Researcher: The target is a transglycosylase SLT domain-containing protein from Pleosporales.

Target sequence: MSGLMGIDAKTASCAGAPFPQECVNAERAAPAISASFTKYGLTSKGEQAAALAILLFESASFKYNKNHFPGRPGQGTYNMQMPNFNTEYAAAAGVSTAGTPAELVDRLNAKDELAFGSAAWYLSTKCSPAVRAALKTGSAEGWSQYLTVCVGTTQTEERNVIWRAALKGMGN

Starting binder: QFFSSSSESDRERKELVREVLREMKAQGIDVTPDIEDFITVQLIRYMDEIRNDPELREKYKERFIELFR

Modeller: All structures and effects here are computed predictions, and none has been measured in a lab.

Researcher: What do the binder swaps D34Y, F38S and I44R do?

Modeller: They bring a large predicted loss. Originally, Asp34 lies against target Lys63, Phe38 among target Phe19, Tyr64, His68 and Phe69, and Ile44 against target Phe57, Thr156 and Glu158. The variant has no reliable placement, though serine plausibly leaves that aromatic cluster unfilled.

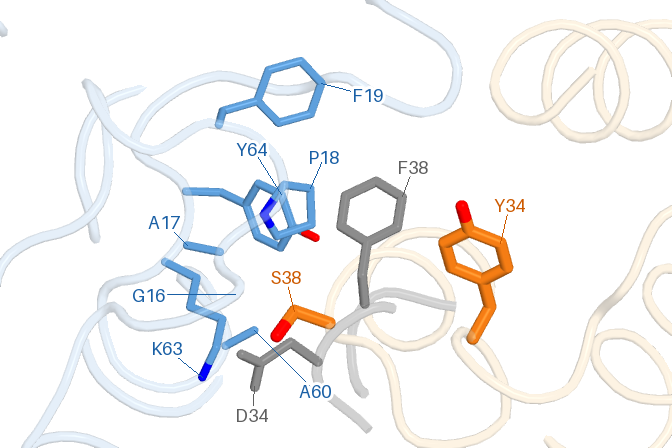
F38S and D34Y near target Phe19, Lys63 and Tyr64, with old side chains gray, new ones orange and target residues blue. Only one of the repeated predictions is pictured each time, with dashes for its possible hydrogen bonds; the text follows the consensus of the predictions, so the two can differ.

Researcher: And D37Y, Y60R, L67F and F68M?

Modeller: This variant comes out far behind in the prediction. The binder shifts, and Tyr37 rests on target Lys10 and Ala60, replacing a salt bridge to Lys10. Phe67 adds target Phe69 to its His68 contact, but Arg60 and Met68 lose the aromatic residues' hold on target Phe69/Pro70 and Pro18/Phe19, respectively.

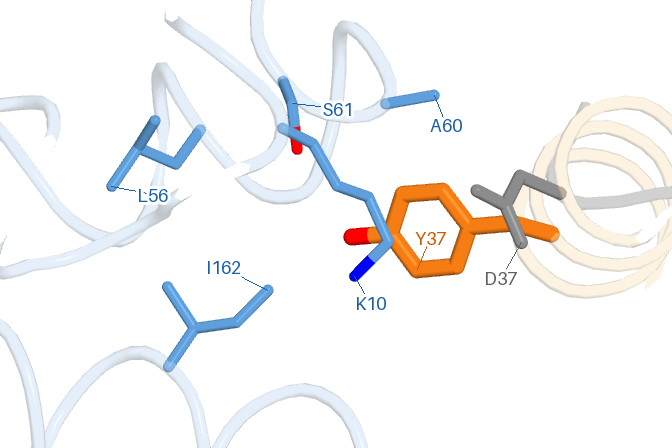
D37Y near target Lys10 and Ala60.

Researcher: What about S9A, D10Y and D34A?

Modeller: The modelled interface improves, making this the working design. In the first helix, Asp10 sat close to the similarly charged target Glu158, whereas Tyr10 lies against Glu157 and Glu158, probably relieving repulsion. Ala34 still meets target Lys63, position 9 stays off the interface, and binder Thr32 gains a hydrogen bond to the target's Gly16 backbone. No swap can be credited alone.

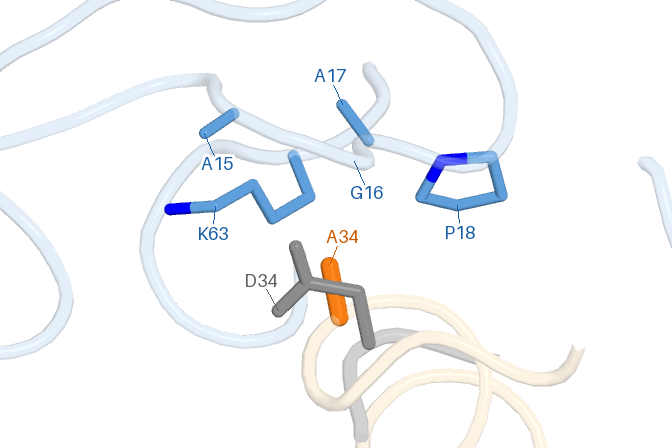
D34A near target Gly16, Pro18 and Lys63.

Researcher: How do Y10R, I35D, F38I and V41D fare?

Modeller: Predicted binding is much weaker, with no dependable pose. Besides replacing the rings at 10 and 38, they put charges where Ile35 touched target Pro18 and Val41 touched target Phe57 and Ala60. Burying aspartates against those nonpolar residues is probably costly.

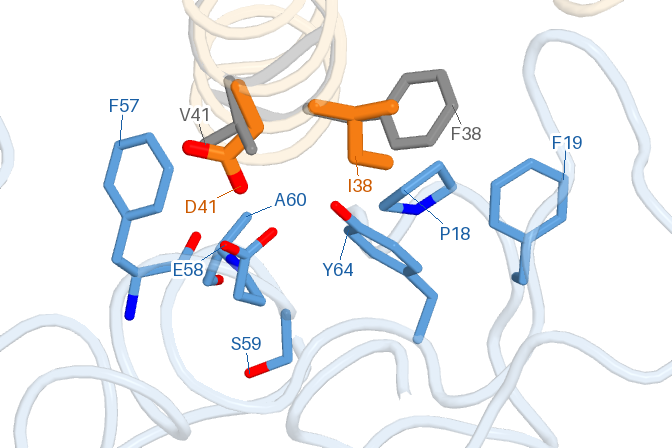
F38I and V41D laid onto the earlier design's pose, near target Phe19, Phe57 and Ala60.

Researcher: What happens with I44M, R45F, Y46N and Y60V?

Modeller: They are predicted to be harmful. In the second helix, Phe45 touches target Phe57 and Glu58 but cannot make arginine's salt bridge and backbone hydrogen bond to Glu58. Met44 loses target Thr156 and Asn46 loses target Pro70, while Val60 keeps target Phe69. The missing charge pair may matter.

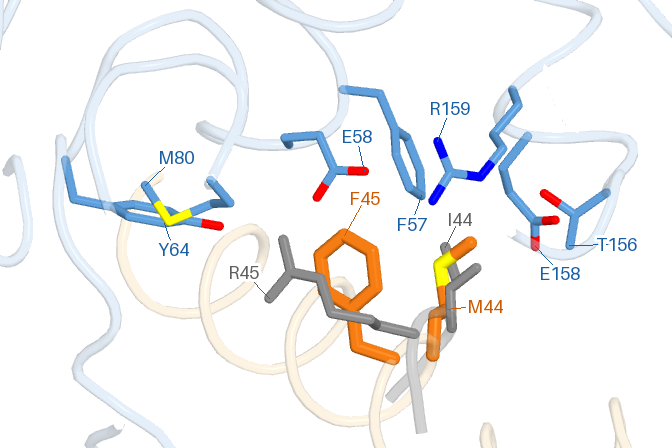
R45F and I44M near target Phe57, Glu58 and Glu158.

Researcher: And R13L, F38L and R45F?

Modeller: The modelled interface deteriorates sharply, leaving the binder's position uncertain. Arg13 and Arg45 formed salt bridges with target Glu158 and Glu58, which neutral replacements cannot do. Leucine at 38 also offers the target's aromatic cluster no ring.

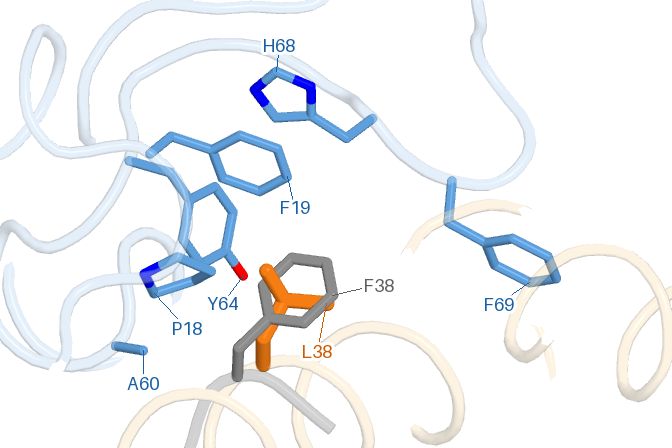
F38L near target Phe19, Tyr64, His68 and Phe69.

Researcher: What comes of T32K, D37M, V41I and R45E?

Modeller: A large predicted loss, without a trustworthy pose. Glu45 would face target Glu58 with the same charge, and Met37 cannot pair with target Lys10 as aspartate did. The swaps also alter Thr32, the loop contact with target Gly16, and enlarge Val41 beside target Phe57.

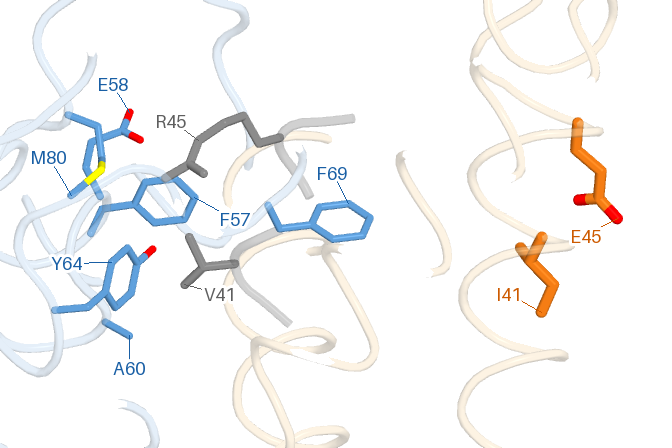
R45E and V41I laid onto the earlier design's pose, near target Phe57, Glu58 and Ala60.

Researcher: How about F3P, P33E, I44A and R45K?

Modeller: This variant comes out ahead in the prediction and becomes the working design. Lys45 keeps the salt bridge to target Glu58 and leans on Phe57, though the backbone hydrogen bond goes. Ala44 retains target Phe57 and Glu158 but loses Thr156. Glu33 newly reaches target Lys10, a suitable partner for an acid, while position 3 remains away from the target. Which swap drives the gain is unresolved.

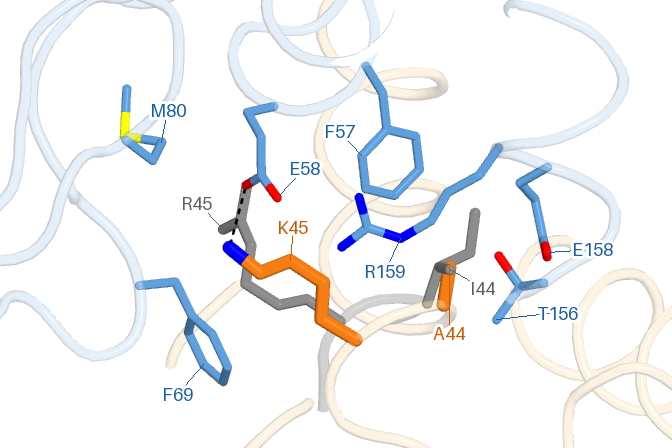
R45K and I44A near target Phe57, Glu58 and Glu158.

Researcher: What do R13Y, E33D and I35E do?

Modeller: Predicted binding is weaker. Tyr13 touches target Glu158 but gives up arginine's salt bridge and its Thr156 contact. The shorter Asp33 no longer reaches target Lys10. Glu35 still meets target Pro18, although a charge probably suits that ring less than isoleucine does.

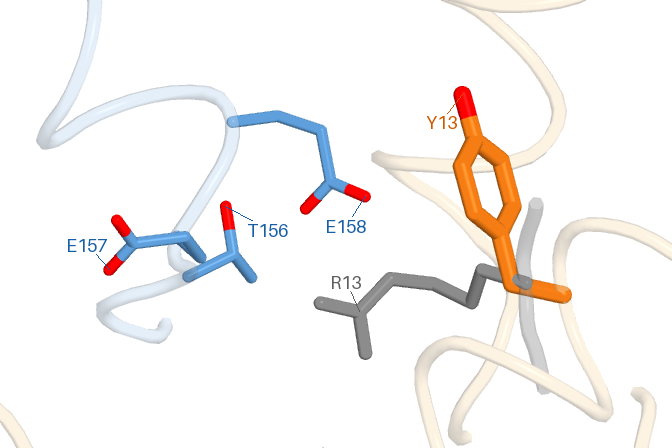
R13Y near target Thr156, Glu157 and Glu158.

Researcher: And Y10S, F38E, V41G and K45P?

Modeller: They are predicted to be very harmful, and no convincing pose emerges. They strip away the side chains that met target Glu157, Phe19, Ala60 and Glu58, respectively. Glycine and proline may also destabilize the second helix.

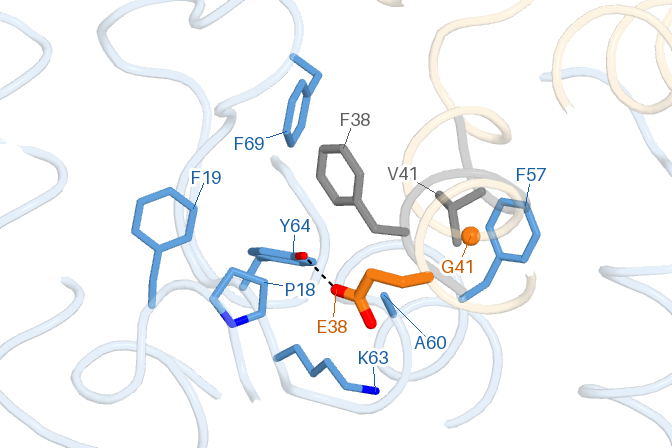
F38E and V41G near target Phe19, Phe57 and Tyr64.

Researcher: What about E33P, F38Y, A44L and Y60W?

Modeller: The variant falls far behind in the prediction. Pro33 loses target Lys10. Tyr38 keeps target Phe19 and Tyr64 but trades His68 and Phe69 for Pro18. Leu44 and Trp60 keep their predecessors' partners, while binder Val41 loses target Phe57. Added bulk may disturb the fit, though these contacts don't fully explain so large a loss.

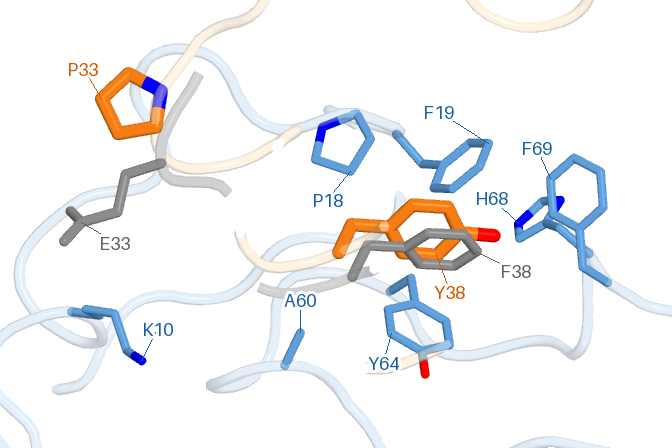
F38Y and E33P near target Lys10, Phe19, Tyr64 and Phe69.

Researcher: How do T40Y, L67Q and F68R turn out?

Modeller: The result is a predicted loss. Thr40 and Leu67 only grazed the target, whereas Tyr40 hydrogen-bonds to target Glu158 and Gln67 to the His68 backbone. Arg68 bonds to the target's Pro18 backbone but loses phenylalanine's contact with Phe19. Binder Tyr10, Arg13 and Phe38 also lose contacts, so the new bonds apparently don't compensate.

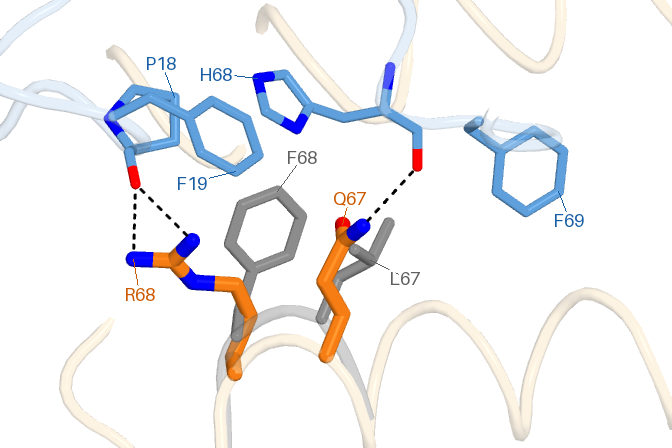
F68R and L67Q near target Pro18, Phe19 and His68.

Researcher: And A44K, R63K, F64L and L67Y?

Modeller: Predicted binding is far weaker, with no credible placement. In the third helix, Arg63 and Phe64 lay against target Phe69, and Arg63 also hydrogen-bonded to the Pro70 backbone. The swaps may loosen that grip, or crowd target Phe57 with Lys44 and His68 with Tyr67.

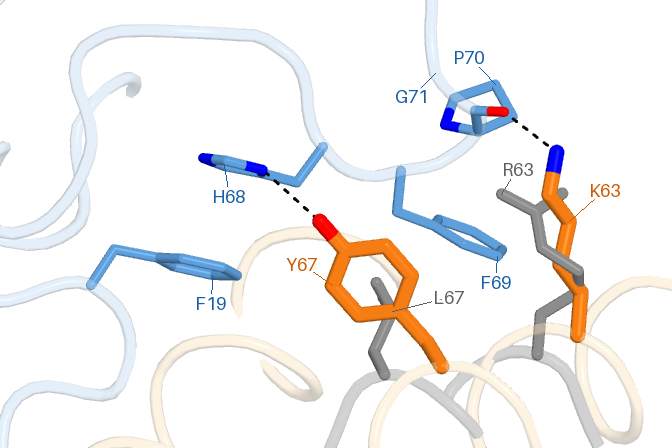
R63K and L67Y near target His68, Phe69 and Pro70.

Researcher: What follows from Y10H, R63K and F68N?

Modeller: The modelled interface deteriorates. His10 preserves the contacts with target Glu157 and Glu158, but Lys63 loses the bond to target Pro70, and Asn68 leaves target Pro18 and Phe19. Binder Ser4 and Ser5 gain hydrogen bonds to the target's Gln155 backbone, while Thr32 lets go of target Gly16. The loss of packing at 68 may contribute.

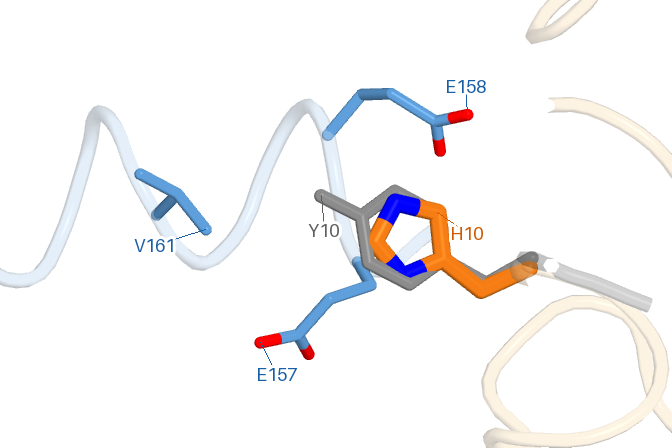
Y10H near target Glu157, Glu158 and Val161.

Researcher: And R13Q, A34V, I35V and Y46Q?

Modeller: They give a large predicted loss and no reliable pose. Gln13 cannot form the salt bridge to target Glu158, and Gln46 lacks the ring that lay against target Phe69 and Pro70. The valines change the fit beside target Lys63 and Pro18, but individual effects cannot be separated.

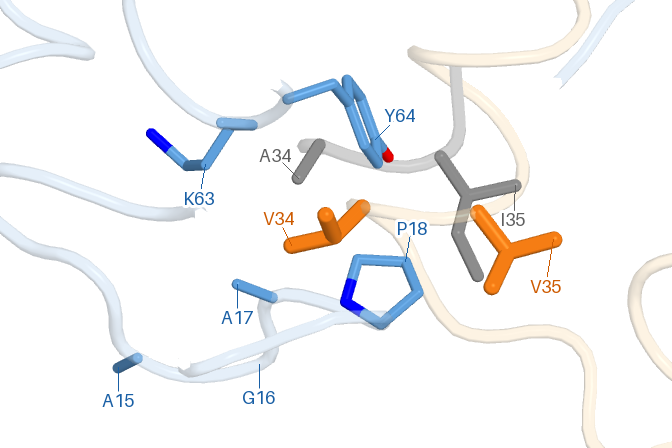
A34V and I35V near target Pro18 and Lys63.

Researcher: Which design is best overall?

Modeller: The one carrying F3P, S9A, D10Y, P33E, D34A, I44A and R45K. It comes out ahead of the start, with a confidently predicted interface.

Final sequence: QFPSSSSEAYRERKELVREVLREMKAQGIDVTEAIEDFITVQLAKYMDEIRNDPELREKYKERFIELFR

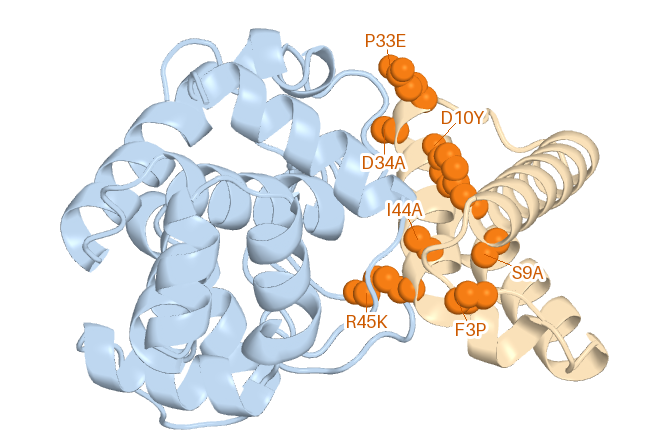
The final complex, with the target pale blue, the binder pale orange and side chains that differ from the start as orange spheres.

Researcher: So what does this target want from a binder?

Modeller: The predictions favor a nonpolar, largely aromatic center. Binder Phe38 sits among target Phe19, Tyr64, His68 and Phe69, with Gln42 hydrogen-bonding to Tyr64. Binder Tyr46, Tyr60, Arg63 and Phe64 surround target Phe69, Ile35 and Phe68 cover target Pro18, and Val41 meets target Phe57.

Around that center, they favor complementary charges: Arg13 for target Glu158, lysine or arginine at 45 for target Glu58, and acids at 33 and 37 for target Lys10. A neutral ring at 10 and small side chains at 34 and 44 also appear suitable.

Since the swaps all came in groups, these preferences are inferences. On that basis, the predictions favor not replacing Phe38 or Phe68, not breaking the salt bridges, and keeping acids out of positions 10, 35, 41 and 45.